Engineer: The target is an archaeal peptidase A2 domain-containing protein, possibly just one domain of it.

Target sequence: MTIKIPIEITEEKRCVVNTLIASPFIPKGLPIQFTIDTGSPTTMISEYEAKNTLSIDISKLKRNPKSIGGFGEGTTGAYTLPNICLCLVKEDGGLFQQTFDQILIIEKSKRLDKKKGGKIRKYMIPNVIGVDFFLLSGLKMFIDFKNKIAYFEK

Starting minibinder: MEKKLEITITIRSNGEEKTFTFEATFEETEEKIKKILKGFPEEIASFVVVNAKIHFKEAEKEGEAAFVVELPGGQEIEVELKPLN

Predicted structure:
Amino acid sequence: MTIKIPIEITEEKRCVVNTLIASPFIPKGLPIQFTIDTGSPTTMISEYEAKNTLSIDISKLKRNPKSIGGFGEGTTGAYTLPNICLCLVKEDGGLFQQTFDQILIIEKSKRLDKKKGGKIRKYMIPNVIGVDFFLLSGLKMFIDFKNKIAYFEK
Amino acid sequence: MEKKLEITITIRSNGEEKTFTFEATFEETEEKIKKILKGFPEEIASFVVVNAKIHFKEAEKEGEAAFVVELPGGQEIEVELKPLN
């Protein structure tokens, strides 16, 4: 049986998937969207989505003090979300399940708006599926940007 | 030898509730939940099972666990797992 999982190519030319995610720390199951980024070694969720969509109590998680680069300006800390299962809906309607021992929750970044004396602005970091997902799942990705066709397969 | 928990599933829709309570081991959990959720889309029933297995292990460790899955249109499926009396 072939596994095929549709990937959406957005108007902004990002490859995205809607997922369902489960963990002992997630009391509320709602879909969240991930951007697929093979330039990222790790899979991550934004702090905004963790708190506001998934209702995760960040105070119960271990904080990694080292910064995570590559998401906007400055340094960004992270929390560790252990024991998670990421679920993707297959073309046939079933679930593809991928477990992680842990993923990161990335603290939101703040930027100062220098035009008006340094106001703090909200900055949204996307949720990211990184290379670790591919290594763990063994899924392959097909992307045809011209015809707007993309999917995971195995 | 296998631990059983009391599992309660509450389905809420348009101000109405339906509640189902059963006993299950970890191994029995999937079959019993799928029977109750027969009328739901496969991906929803499967996701509830994924959560139930994870929270079963949490309930064994912490004494209880609960989660809720929200559906489009405002339906909720709440699952509680706790020790037998």

Analyst: Every structure and binding outcome here is a prediction from a modeled interface, not a measurement.

Engineer: Does Glu42Arg in the binder weaken or strengthen its association with the target?

Analyst: It is predicted to weaken it. Glu42, in the binder's second helix, only grazes target Asp92, Gly93 and Gly94. Arginine hydrogen-bonds to the Asp92 backbone and rests against both glycines, but binder Phe47 loses target Ala22, which may outweigh those gains. The starting design remains our template.

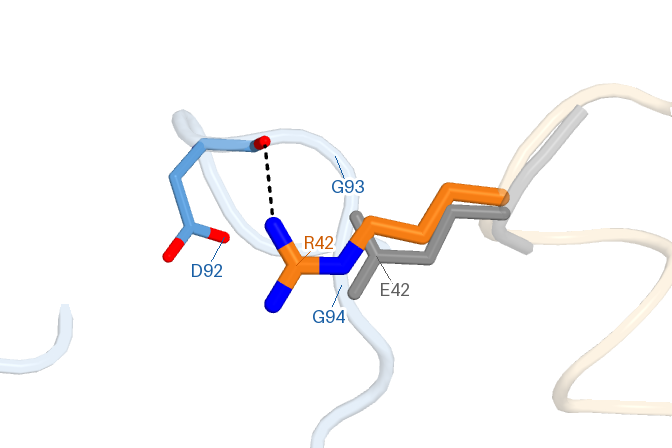
Glu42Arg beside target Asp92, Gly93 and Gly94, with the old side chain gray, the new one orange and target residues blue. Here and below, any dashes link polar atoms that lie close in one sampled model; the text counts only contacts that most of the models share.

Engineer: I claim Val50Leu binds better than the template. Do you agree?

Analyst: No, it is predicted to be about equal. Val50, on the same helix, meets target Cys85, Cys87 and Gln97. Leucine trades Cys87 for Ala22, while binder His55 and Phe67 settle against target Pro24 and Pro27. This largely nonpolar patch seems to accept either branched side chain, and valine stays.

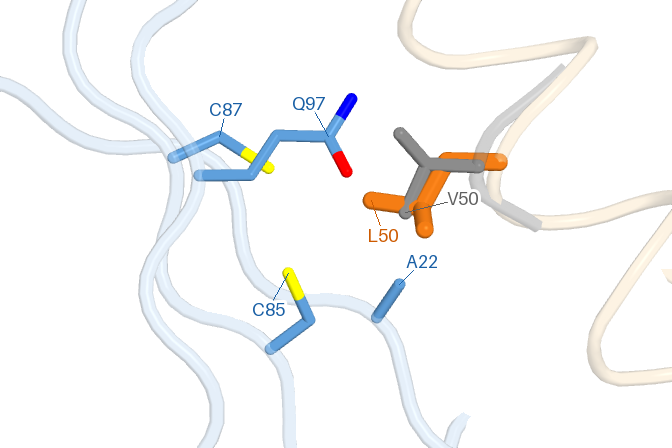
Val50Leu with target Ala22, Cys85, Cys87 and Gln97.

Engineer: What would you anticipate from Val68Arg?

Analyst: A large decline in predicted binding, with no reliable placement on the target. Val68, in the binder's third strand, makes backbone hydrogen bonds to target Pro27 and Gly29. Arginine has the same backbone, so its bulk or its positive charge near target Lys28 may disrupt that pairing.

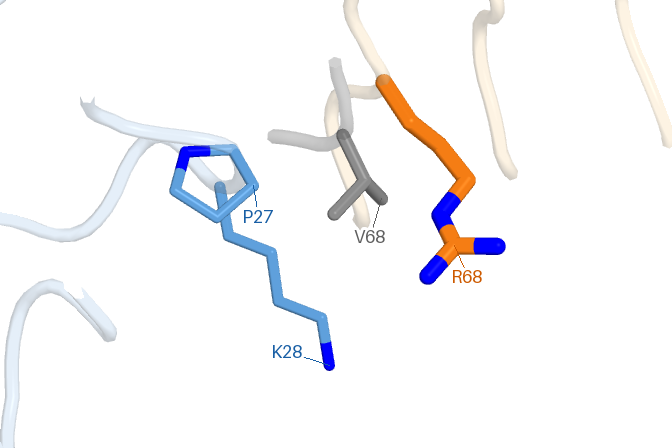
Val68Arg near target Pro27 and Lys28.

Engineer: Does Glu70Gln loosen or tighten the association?

Analyst: It loosens it greatly in the model. Further along that strand, Glu70 lies against target Lys28 and Leu30 and forms a salt bridge with the lysine. Glutamine keeps only the backbone hydrogen bond to target Gly29, and binder Phe47 loses Ala22. The two side chains are similar in size, so the charge probably matters.

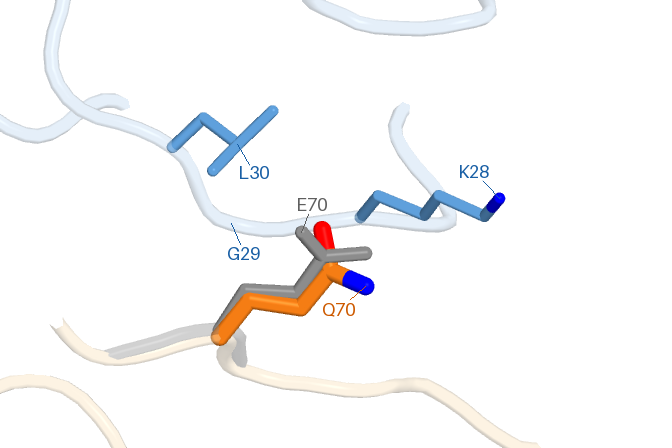
Glu70Gln with target Lys28, Gly29 and Leu30.

Engineer: Suppose I say Phe47Asp beats the template.

Analyst: I disagree; predicted binding is far worse, and no credible complex emerges. From the second helix, Phe47 covers target Leu20, Ile21, Ala22, Gly29 and Cys87. Aspartate would replace a broad hydrophobic ring with a small charged group that is costly to bury.

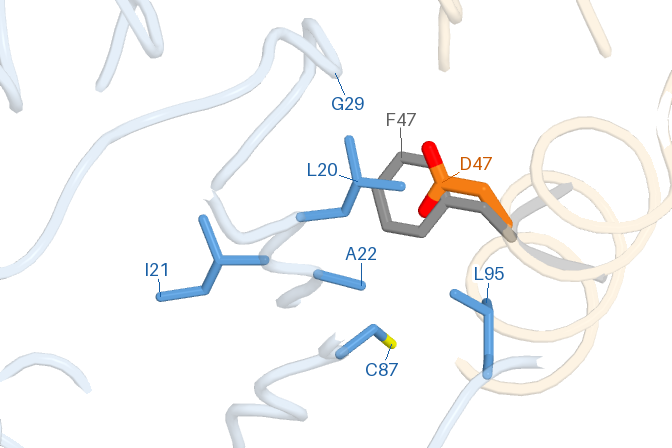
Phe47Asp, overlaid on the template's pose, with target Leu20, Ile21, Ala22, Gly29, Cys87 and Leu95.

Engineer: What do you expect from Glu58Asp/Glu70Asp?

Analyst: A decline in modeled binding. Asp58, on the helix, still touches target Pro24, and binder His55 joins it. Asp70 retains the Lys28 salt bridge and Leu30 contact, but loses the packing against Lys28 and the backbone bond to Gly29. Binder Phe47 also loses Ala22. Charge alone may be insufficient at position 70, though the two mutations cannot be separated.

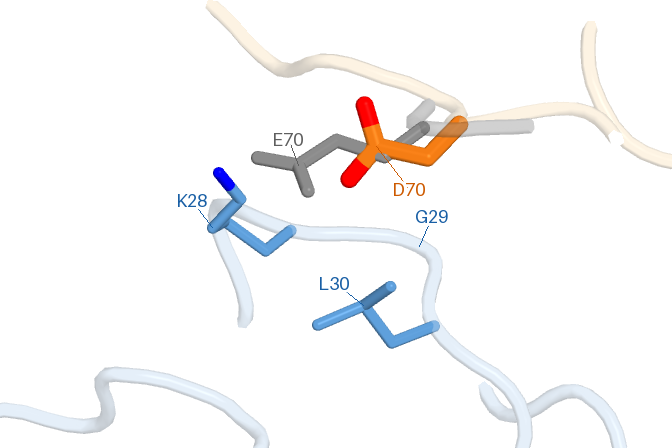
Glu70Asp with target Lys28, Gly29 and Leu30.

Engineer: Is the association weaker or stronger with His55Leu?

Analyst: Much weaker by prediction, with no dependable binding arrangement. His55, on the second helix, only brushes target Ser23, Pro24 and Ile26, so its contacts hardly explain this. Perhaps that loop's backbone needs a polar neighbor, which leucine cannot be.

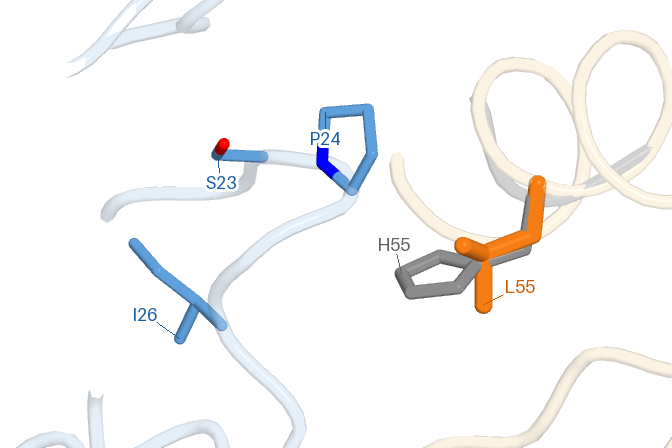
His55Leu, overlaid on the template's pose, near target Ser23, Pro24 and Ile26.

Engineer: My claim is that Val50Ala/His55Lys is the better binder. Agreed?

Analyst: No, it is predicted to bind far worse, and its placement is uncertain. Alanine would shrink the cover over target Cys85 and Cys87, while lysine would put a flexible charge beside the Ser23 loop. Either could be responsible.

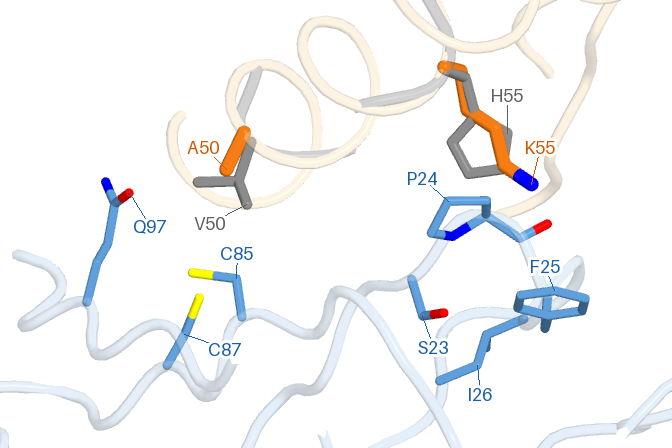
Val50Ala/His55Lys, overlaid on the template's pose, with target Ser23 through Ile26, Cys85, Cys87 and Gln97.

Engineer: If you tried Ser46Asn, what would you anticipate?

Analyst: A drop in predicted binding. Both residues reach target Leu95 from the second helix, but with asparagine, binder Glu43 no longer meets target Val89. A larger side chain here may nudge the preceding helical turn out of place.

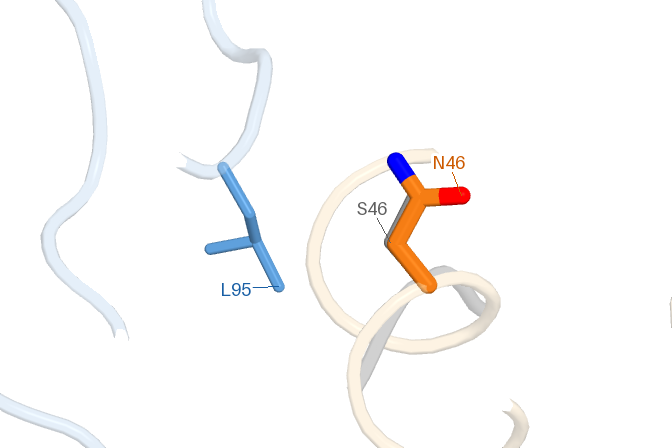
Ser46Asn against target Leu95.

Engineer: Does Glu42Lys/Val69Ile weaken or strengthen binding?

Analyst: It weakens it in the model. Lys42 settles against target Gly94, while Ile69, in the third strand, skims target Gly29 just as valine does. Binder Phe47 loses Ala22, echoing Glu42Arg, although the isoleucine could share the blame.

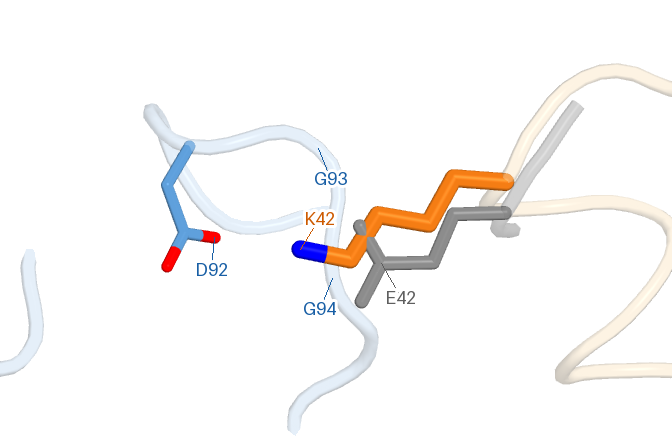
Glu42Lys with target Asp92, Gly93 and Gly94.

Engineer: Would you agree that Val50Met improves on the template?

Analyst: No, its predicted binding is far worse. Methionine keeps target Cys85, Cys87 and Gln97, and binder Phe67 gains target Pro27, while binder Glu43 loses Val89. These changes don't account for so large a fall. Since leucine is tolerated, a long, flexible side chain may simply fit less well.

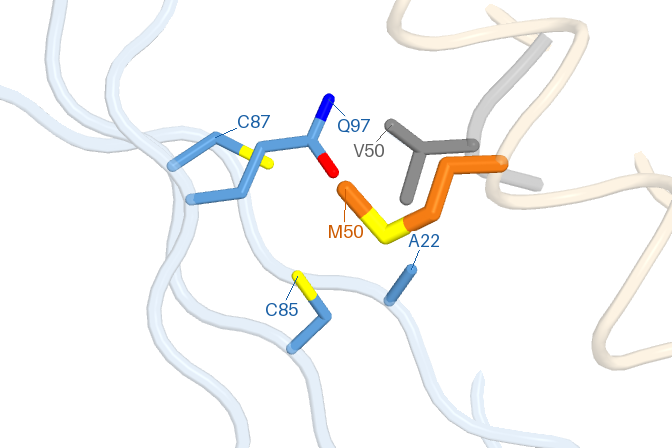
Val50Met with target Ala22, Cys85, Cys87 and Gln97.

Engineer: What outcome would you expect for Ser46Val?

Analyst: A steep decline in computed binding. Valine still touches target Leu95, but binder Glu43 loses Val89, as with asparagine. Polar and nonpolar replacements both fare worse, suggesting that serine's small size matters.

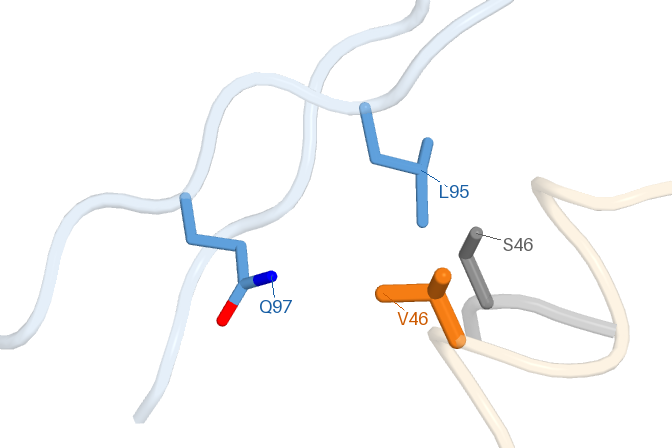
Ser46Val near target Leu95 and Gln97.

Engineer: Which way does Asn51Tyr/Phe67Met move the association?

Analyst: It is predicted to weaken it sharply, leaving no convincing complex. Asn51 on the helix lightly touches target Ala22, and Phe67 on the strand lightly touches target Pro27. Tyrosine might crowd the interface, or losing phenylalanine might unsettle the strand; this variant cannot distinguish them.

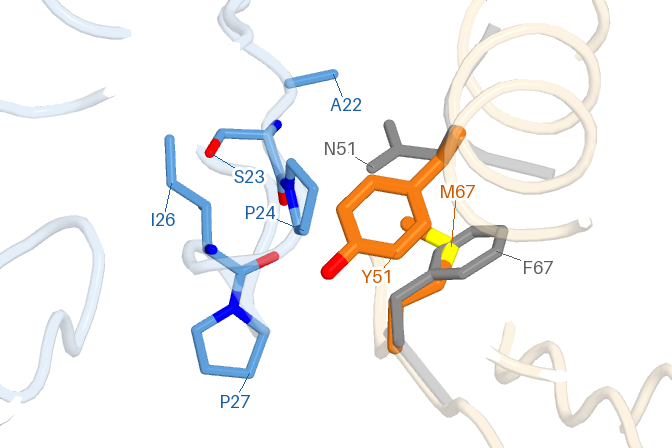
Asn51Tyr/Phe67Met, overlaid on the template's pose, with target Ala22, Ser23, Pro24, Ile26 and Pro27.

Engineer: I propose that Glu43Met/Val50Tyr binds better. Do you agree?

Analyst: I disagree; it is predicted to be far worse, with no trustworthy fit. In the template, Glu43 lies against target Val89 and Leu95. Tyrosine may be too big for valine's place over the target's cysteines, but the methionine's role is unresolved.

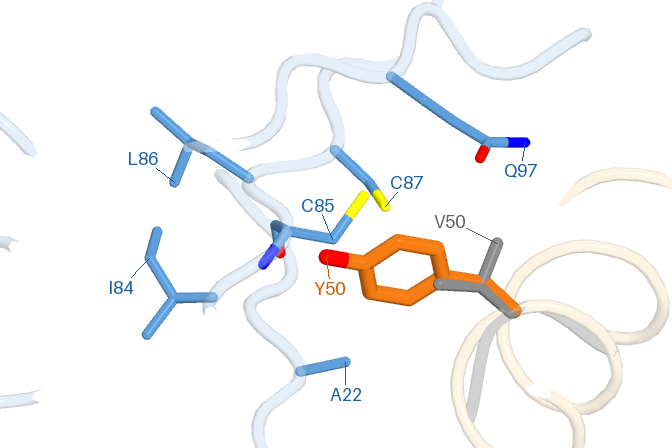
Val50Tyr, overlaid on the template's pose, with target Ala22, Ile84 through Cys87, and Gln97.

Engineer: What would you anticipate from Glu43His?

Analyst: An improvement in predicted binding. Histidine keeps target Val89, gives up Leu95 and gains a backbone-to-backbone hydrogen bond with Gly93, while binder Glu42 now rests on Gly94. A mostly neutral ring may suit this nonpolar edge better than a carboxylate, letting the helix sit closer. This variant becomes the template.

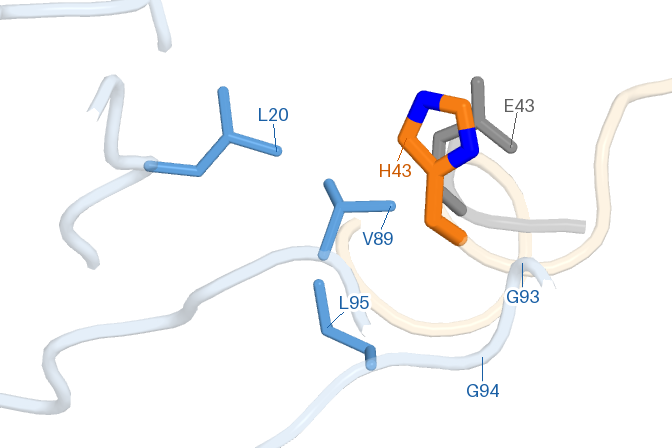
Glu43His with target Leu20, Val89, Gly93, Gly94 and Leu95.

Engineer: On that template, does Asn51Ser/Glu58Asn weaken or strengthen the association?

Analyst: It strengthens it in the model. Ser51 just grazes target Ala22, as asparagine does. Asn58 sits against target Pro24, which Glu58 only brushes in this template. Binder His55 now also meets Pro24 and hydrogen-bonds to the backbones of target Ser23 and Ile26. Smaller neighbors may let it settle into the loop, though neither mutation can be credited alone. Both are kept.

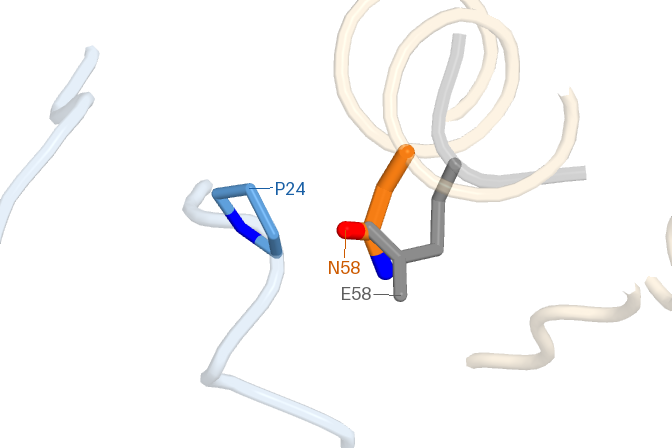
Glu58Asn against target Pro24.

Engineer: Which design is best overall?

Analyst: The one carrying Glu43His/Asn51Ser/Glu58Asn. It is predicted to bind far better than the start, with a confidently modeled interface.

Final sequence: MEKKLEITITIRSNGEEKTFTFEATFEETEEKIKKILKGFPEHIASFVVVSAKIHFKNAEKEGEAAFVVELPGGQEIEVELKPLN

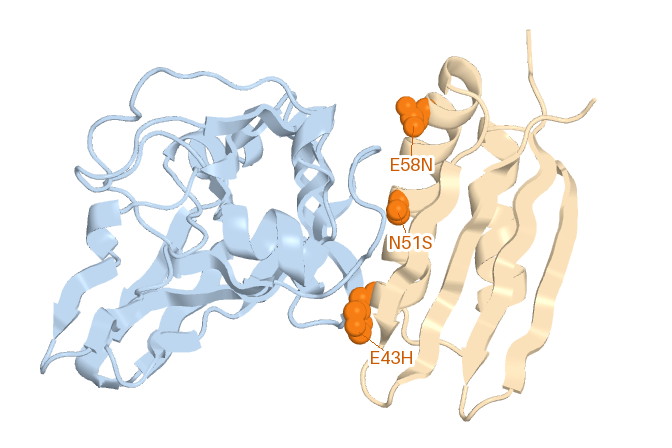
The final complex, with the target pale blue, the binder pale orange and the side chains that differ from the start as orange spheres.

Engineer: So what does this target want from a binder?

Analyst: The predictions favor a helix and a strand working together. On the binder's helix, they favor aromatic Phe47 over target Leu20, Ile21, Ala22 and Cys87, valine or leucine at 50 against target Cys85 and Gln97, and small Ser46 beside target Leu95. Binder His43 suits target Val89. At the target's Ser23 loop, the best design keeps hydrophobic Ile54 and hydrogen-bonding His55, accompanied by the small polar pair Ser51 and Asn58.

On the binder's strand, they favor Val68 and Glu70 pairing with the target backbone at Pro27 and Gly29, with the glutamate's charge meeting target Lys28.

They disfavor a buried charge at binder position 47, arginine at 68, a neutral amide at 70, leucine at 55, methionine at 50 and larger residues at 46. Positive charge at 42 also looks unhelpful despite adding contacts, so a mutation is best judged by its predicted effect on the whole interface.